Swaps in a minibinder for a molybdopterin dinucleotide-binding protein

The target is a molybdopterin dinucleotide-binding domain-containing protein from Candidatus Thorarchaeota, possibly just one domain of it.

Target sequence: MALGDFLFPHVELKLVIAHSFEADVESARNILSNEFLTSAARVRLNKVDLQRLGLKDGGHASIKSKAGHIVLAAYSDEKVTEGLAVIPYGPWALALVSIPVDDSPPQFHGVSLTVTRTEDEVTPLESLLESS

Starting binder: WLLFELFFNADDDGDDDKRIMMIMMKDYKKIYMALKKLKRENAGDDDDSKKIEKMIQRVMKILRRMMRALQ

Modelled complex:
């Protein structure tokens, strides 16, 4: 596959933050656990968008916004509309959202994301804390 | 289409952003408490204690920013 690995394009998506039952459970048990990371550091995408990234379920996606850059495990979900990226409430989603300098509430809706495939590891919680 | 609008165009967006912020703060408060416990459990190891303290300070900074945004 010389140049058959033709560059996988960036995919432009909009952030949606939603509850995850698994992430909520793990945050209550031990929020520092790998189980919380596994459940909360993931993004659900329409199958078409996952395919455009050249990823299979569990593949890693680099996700960038104006506010930050994280790596999440990406999964297909037929209920997710094409063009959206659904991420659980939690520290990873917050990393993509700007907190305004004038102390107004952040805008959590309509956040534009540039998403690409990566071989990098999912961003650990410690790293999120180091980048603030 | 109309149902989509009902889910995303409910009341004042500013209030919804504050609600989301409070949910996020709940997670960060849990992280703070868990790190404080972890620091106590590692009081005899200077290197681990320093790493944990750095994380605590960063969580506090994030929480302070979020609290200011709720005013």
């Amino acid at each position: 596959m010389a140049l058959g690995d033709f560059l996988f394009p960036h995919v432009e998506l909009k952030l949606v933050i939603a509850h995850s039952f698994e992430a909520d459970v793990e945050s209550a048990r031990n929020i520092l656990s790998n189980e919380f990371l596994t459940s909360a550091a993931r993004v659900r995408l329409n199958k078409v968008d996952l395919q455009r990234l050249g990823l299979k379920d569990g593949g890693h996606a680099s996700i960038k916004s104006k506010a930050g850059h994280i790596v999440l495990a990406a999964y297909s979900d037929e209920k997710v509309t094409e063009g959206l990226a659904v991420i659980p409430y939690g520290p990873w989603a917050l990393a993509l959202v700007s907190i305004p300098v004038d102390d107004s509430p952040p805008q959590f809706h309509g956040v534009s994301l540039t998403v690409t495939r990566t071989e990098d590891e999912v961003t650990p919680l410690e790293s999120l804390l180091e980048s603030s | 289409w109309l149902l989509f609008e009902l889910f995303f165009n409910a009341d004042d967006d500013g209030d919804d952003d504050k609600r989301i912020m409070m949910i996020m703060m709940k997670d960060y408060k849990k992280i703070y408490m868990a790190l404080k416990k972890l620091k106590r459990e590692n009081a005899g190891d200077d290197d681990d204690s320093k790493k944990i303290e750095k994380m605590i300070q960063r969580v506090m900074k994030i929480l302070r920013r979020m609290m200011r945004a709720l005013q």

Every structure and every change in binding below comes from computation, not from measurement.

Q: What's the binding verdict on I62V?

A: Indifferent: no real change is predicted. In the binder's second helix, I62 rests against target S132, while the shorter valine only grazes S132 and L94. That contact seems to contribute little, and the starting design remains the incumbent, the best so far.

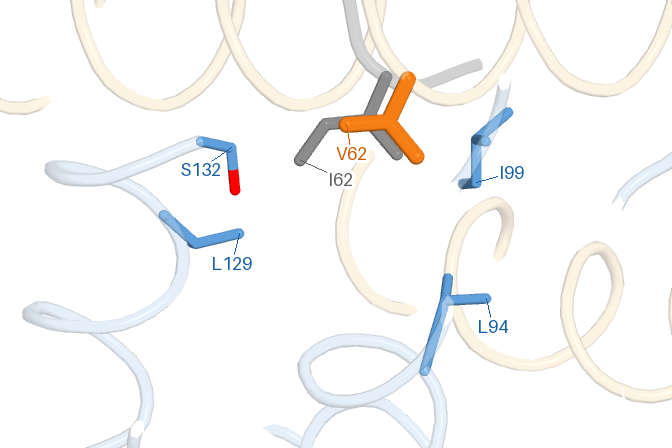
I62V near target L94 and S132, with the old side chain gray, the new one orange and target residues blue. Here and below, any dashes link polar atoms that lie close in one sampled model; the text counts only contacts that most of the models share.

Q: Does the D16Y variant hold on to the target more tightly?

A: Seemingly not; its predicted grip stays similar. In the first helix, D16 hydrogen-bonds to target H109, whereas tyrosine lays its ring against H109 and F108. The added packing may simply offset the lost bond. The swap is dropped.

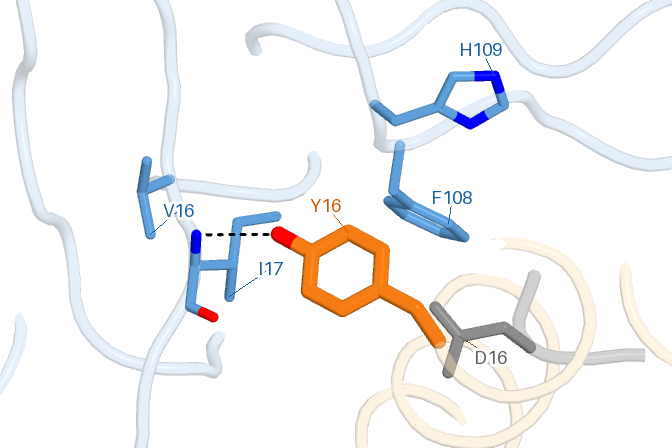
D16Y with target F108 and H109.

Q: Is D17S likely to make the binder stickier toward the target?

A: No, predicted binding is unchanged. D17 touches P106 and F108 in a target loop and hydrogen-bonds to the F108 backbone. Serine still touches F108 but bonds to the P106 backbone instead, apparently an even trade. The incumbent stays.

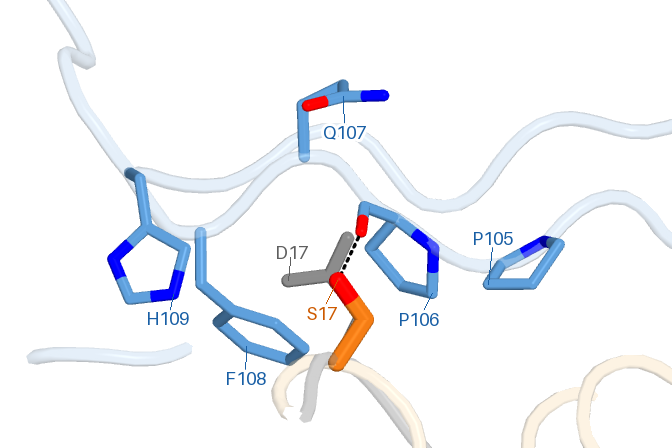
D17S beside target P106 and F108.

Q: What's the verdict on R65A?

A: Indifferent: computed binding holds level. R65, late in the second helix, lies against target I99 and hydrogen-bonds to its backbone. Alanine loses the bond and scarcely reaches I99, which suggests those contacts are dispensable. Arginine is retained.

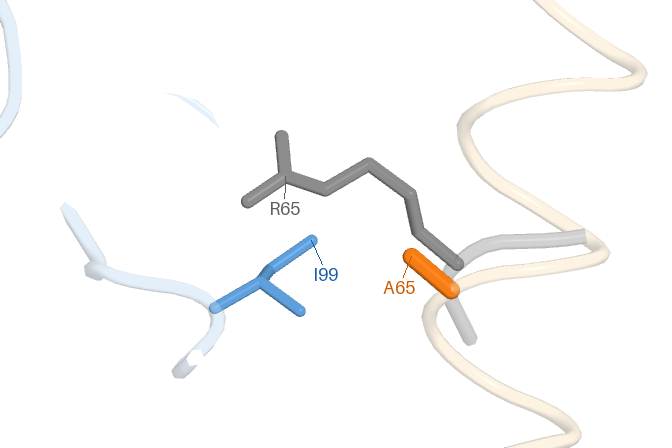
R65A next to target I99.

Q: Does the I23P variant grip the target more tightly?

A: Seemingly not; its modelled grip loosens, and it is discarded. Both isoleucine and proline touch target Y89, but binder D16 loses its bond to H109, and D17 its packing against F108. Proline cannot donate a backbone hydrogen bond, so it probably disturbs the first helix.

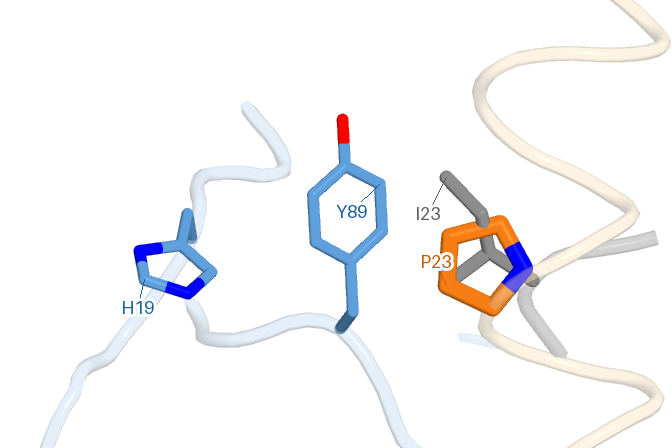
I23P with target H19 and Y89.

Q: Is M24N likely to make the binder stickier?

A: No, it is predicted to be far less sticky. From the first helix, M24 reaches into a largely hydrophobic patch formed by target I17, Y89, G90, L94 and F108. Asparagine keeps L94 and hydrogen-bonds to the G90 backbone, but gives up the rest. A short polar group seems a poor substitute for that greasy contact, so methionine stays.

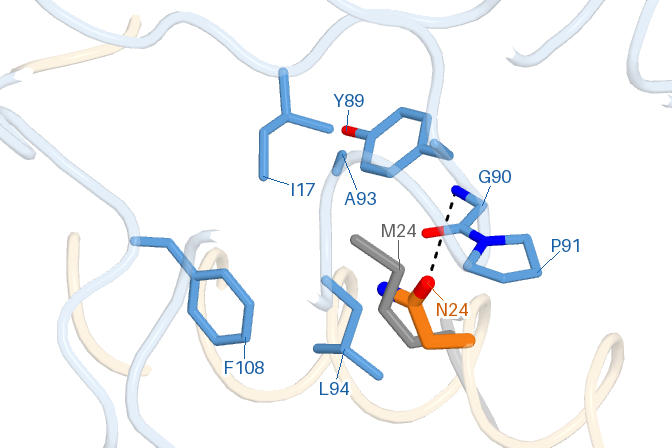
M24N among target I17, Y89, G90, L94 and F108.

Q: What's the binding verdict on R65K?

A: Indifferent: the prediction hardly moves. Lysine keeps the positive charge and the contact with target I99, but not arginine's bond to its backbone. As with alanine, that bond appears unnecessary. The incumbent stands.

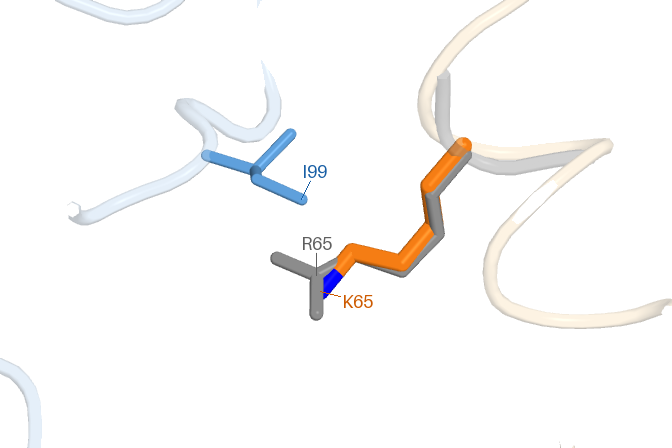
R65K beside target I99.

Q: Does the R58K variant hold on more tightly?

A: Seemingly yes; its predicted grip tightens, and it becomes the incumbent. In the second helix, R58 touches target L129 and E130 and hydrogen-bonds to the L129 backbone. Lysine still leans on L129 but bonds instead to S132 and the S131 backbone. Its compact charged tip may suit the end of the target chain better.

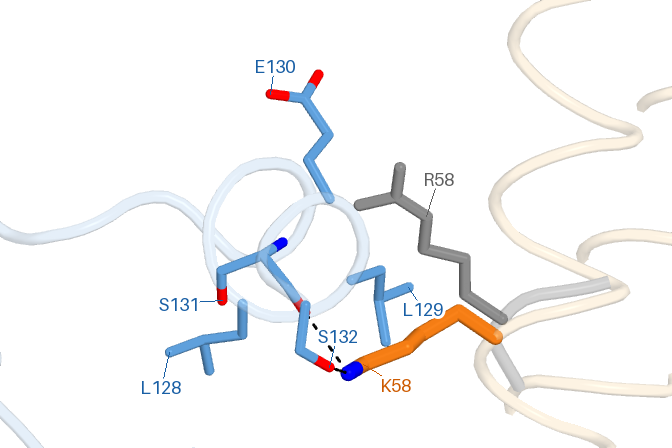
R58K with target L129, E130, S131 and S132.

Q: Is A34F likely to make the binder stickier toward the target?

A: No, likely far less sticky, according to the prediction. A34, in the first helix, sits against target L32, and phenylalanine extends the contact to target R29, N30 and I31. Despite touching more, the bulky ring probably crowds a loop that alanine fits neatly. The swap is rejected.

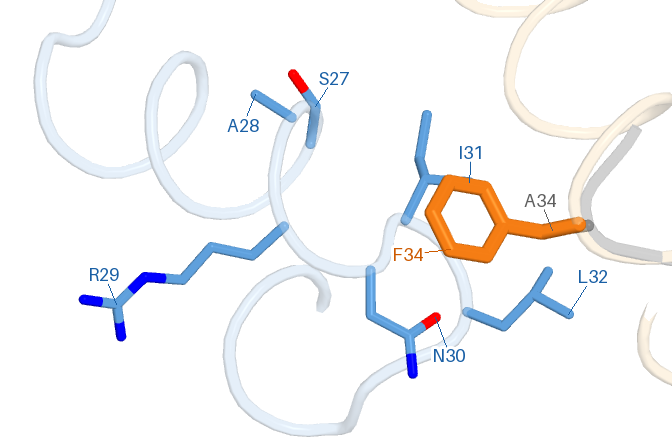
A34F against target R29, N30, I31 and L32.

Q: What's the verdict on K51R?

A: Indifferent: no real change is expected. K51, in the second helix, only brushes target E130, and arginine finds no lasting partner. The position seems too peripheral for the choice of positive side chain to matter. Lysine stays.

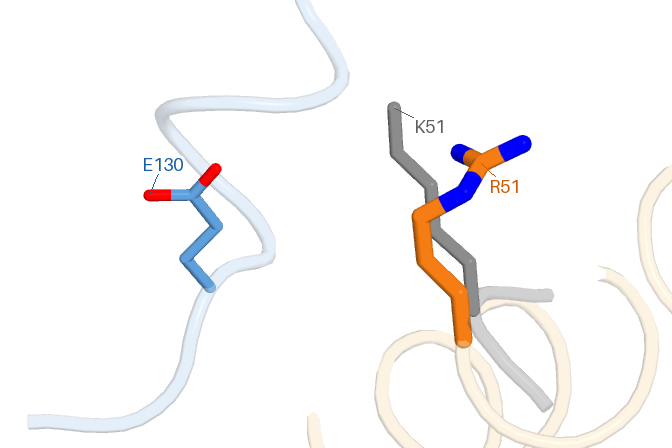
K51R near target E130.

Q: Does the M24A variant hold the target more tightly?

A: Seemingly not; its computed grip loosens sharply, and it is set aside. Alanine touches only target L94, abandoning I17, Y89, G90 and F108, and binder R68 loses its salt bridge to target D103. Since nonpolar alanine fares badly just as asparagine does, the site probably needs methionine's reach as well as its greasiness.

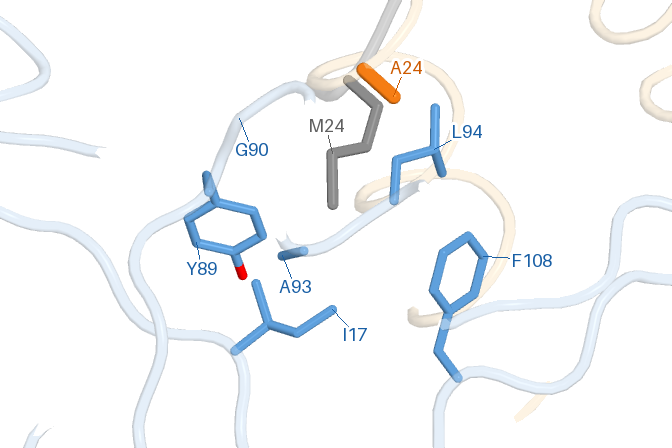
M24A among target I17, Y89, G90, L94 and F108.

Q: Is D17N likely to make the binder stickier?

A: Yes, it is predicted to be stickier, and it joins R58K in the incumbent. Asparagine preserves aspartate's contact and backbone bond with target F108, and also touches and hydrogen-bonds to Q107. Serine removes the charge too, without benefit, so the gain plausibly comes from an amide that keeps aspartate's shape and can both donate and accept hydrogen bonds.

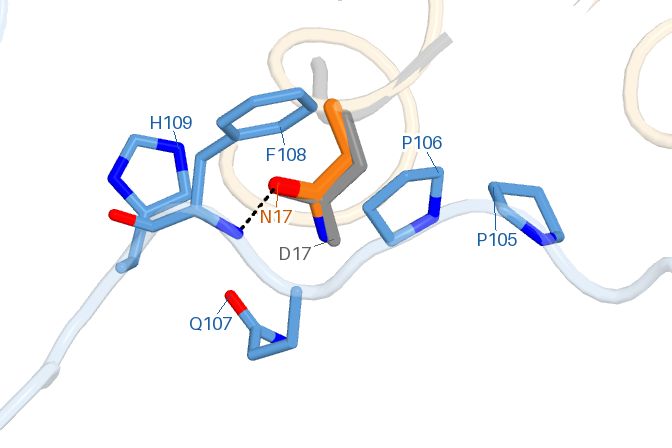
D17N beside target Q107 and F108.

Q: What's the binding verdict on Y28D?

A: Unfavorable: much weaker binding is predicted. Y28, a helical turn beyond M24, covers target P91 and L94. Aspartate loses P91 and hardly reaches L94. Replacing a broad ring with a small charged group likely leaves this nonpolar surface poorly covered. Tyrosine is kept.

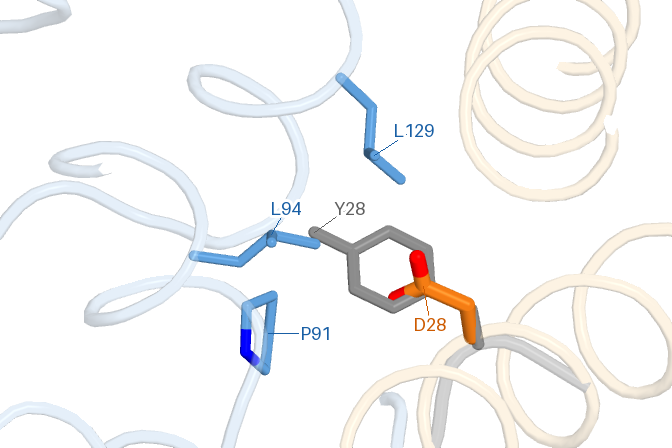
Y28D with target P91 and L94.

Q: Does the I20F variant hold on to the target more tightly?

A: Seemingly not; its predicted grip slackens. In the first helix, I20 nestles against target Y89 and F108, and phenylalanine adds I17, L94 and V97. However, binder N17 loses its Q107 contact and its F108 backbone bond, and binder M21 slips off F108. The larger ring may gain its contacts at its neighbors' expense. The incumbent stays.

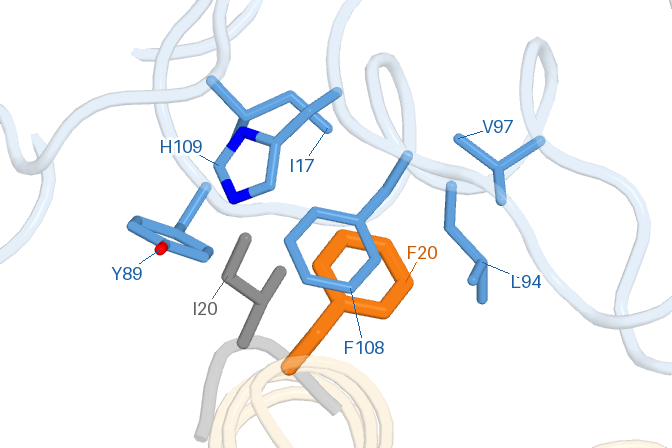
I20F among target I17, Y89, L94, V97 and F108.

Q: Is K30R likely to make the binder stickier toward the target?

A: No, it is likely unchanged in the model. K30, in the first helix, hydrogen-bonds to target S27 and touches S27 and I31. Arginine does the same and also meets A28, so either long, positive side chain seems to serve. The swap is not adopted.

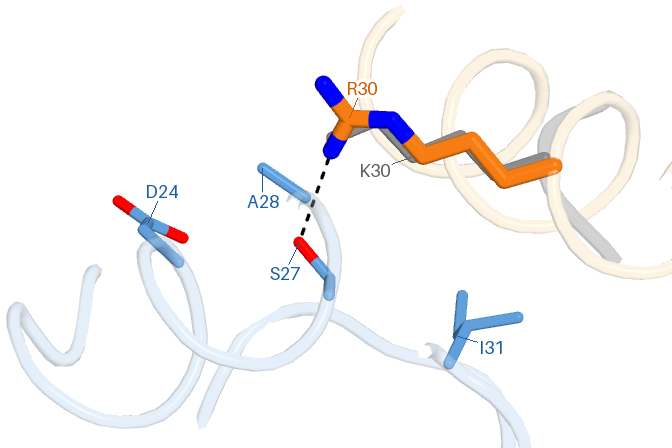
K30R with target S27, A28 and I31.

Q: What's the verdict on I23P in the present incumbent?

A: Unfavorable: weaker binding is again predicted. Proline retains isoleucine's contact with target Y89, but binder N17 loses its Q107 contact and its bond to the F108 backbone. Contacts earlier in the helix suffer both times, which fits the idea that proline distorts it. Isoleucine stays.

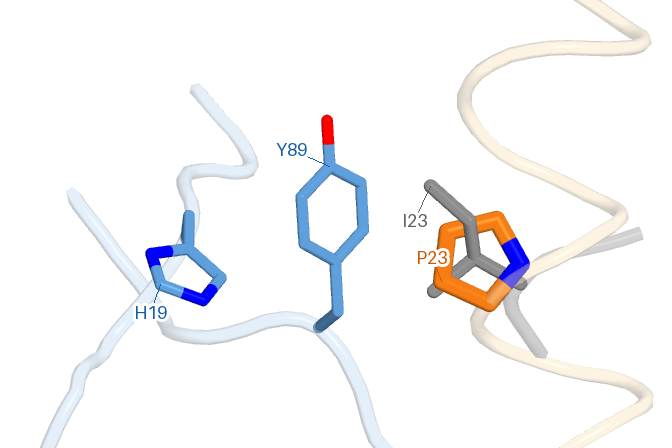
I23P beside target H19 and Y89.

Q: Does the L38D variant grip more tightly?

A: Seemingly not; its modelled grip stays similar. Late in the first helix, leucine and aspartate alike only skim target L32. A charge is probably tolerated because the position lies at the rim of the interface. The incumbent stands.

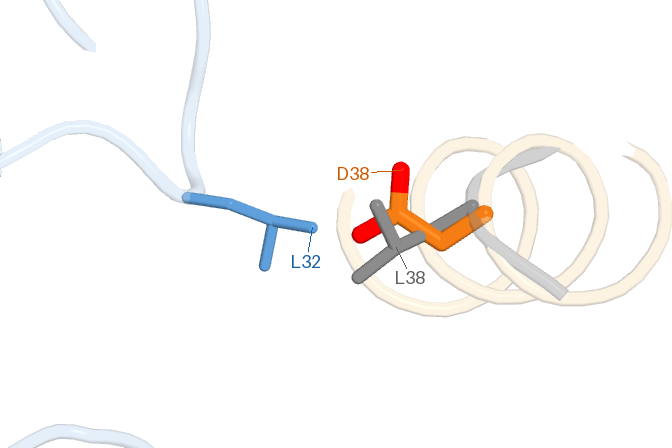
L38D near target L32.

Q: Is M66F likely to make the binder stickier?

A: Yes, the prediction is a stickier binder, and the swap is kept. M66, in the second helix, makes no consistent contact, whereas phenylalanine reaches target L94. Binder R65 also trades its bond to the I99 backbone for bonds to the P100 and S104 backbones and a contact with D103. The ring plausibly extends the hydrophobic cluster around L94, though the shift in R65 may contribute.

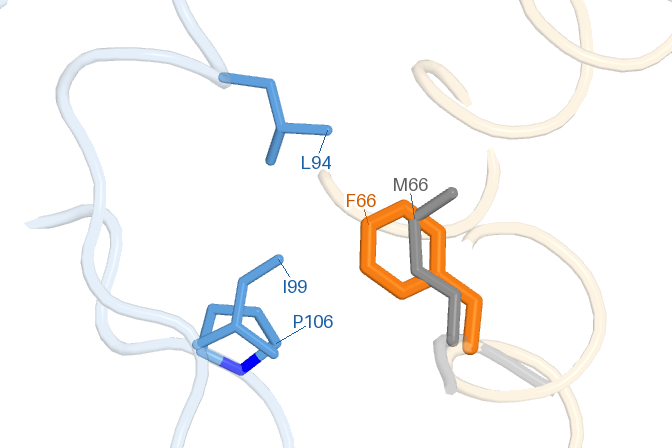
M66F with target L94, I99 and P106.

The best design overall carries R58K, D17N and M66F. It is predicted to bind far better than the start, and its interface is modelled with confidence.

Final binder: WLLFELFFNADDDGDDNKRIMMIMMKDYKKIYMALKKLKRENAGDDDDSKKIEKMIQKVMKILRRFMRALQ

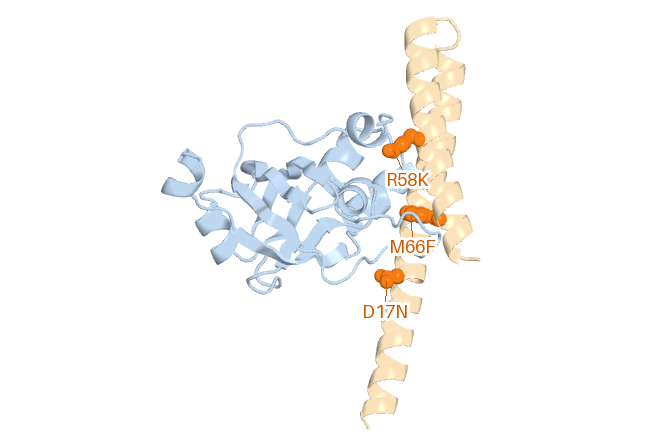
The whole final complex, with the target pale blue, the binder pale orange and the side chains that differ from the start as orange spheres.

Q: What does this target want from a binder?

A: The predictions favor a hydrophobic center, presented mainly by an unbroken first helix. Binder position 24 needs a long nonpolar side chain such as methionine for target I17, Y89, G90 and L94. Position 28 wants a broad ring over P91 and L94, and an aromatic residue at 66 helps by reaching L94 from the second helix. Fit matters too: isoleucine suits position 20 against Y89 and F108, and small alanine suits 34 against L32.

At the edges, the predictions favor asparagine at binder position 17, beside target Q107 and F108, and lysine at 58, against L129. The lysine's bonds to S131 and S132 are absent from the final model, so their role is uncertain. Binder positions 16, 30, 38, 51, 62 and 65 tolerate the swaps tried.

The changes to avoid, on these predictions, are short side chains at 24, aspartate at 28, proline at 23, and phenylalanine at 20 or 34, where touching more of the target comes with weaker computed binding.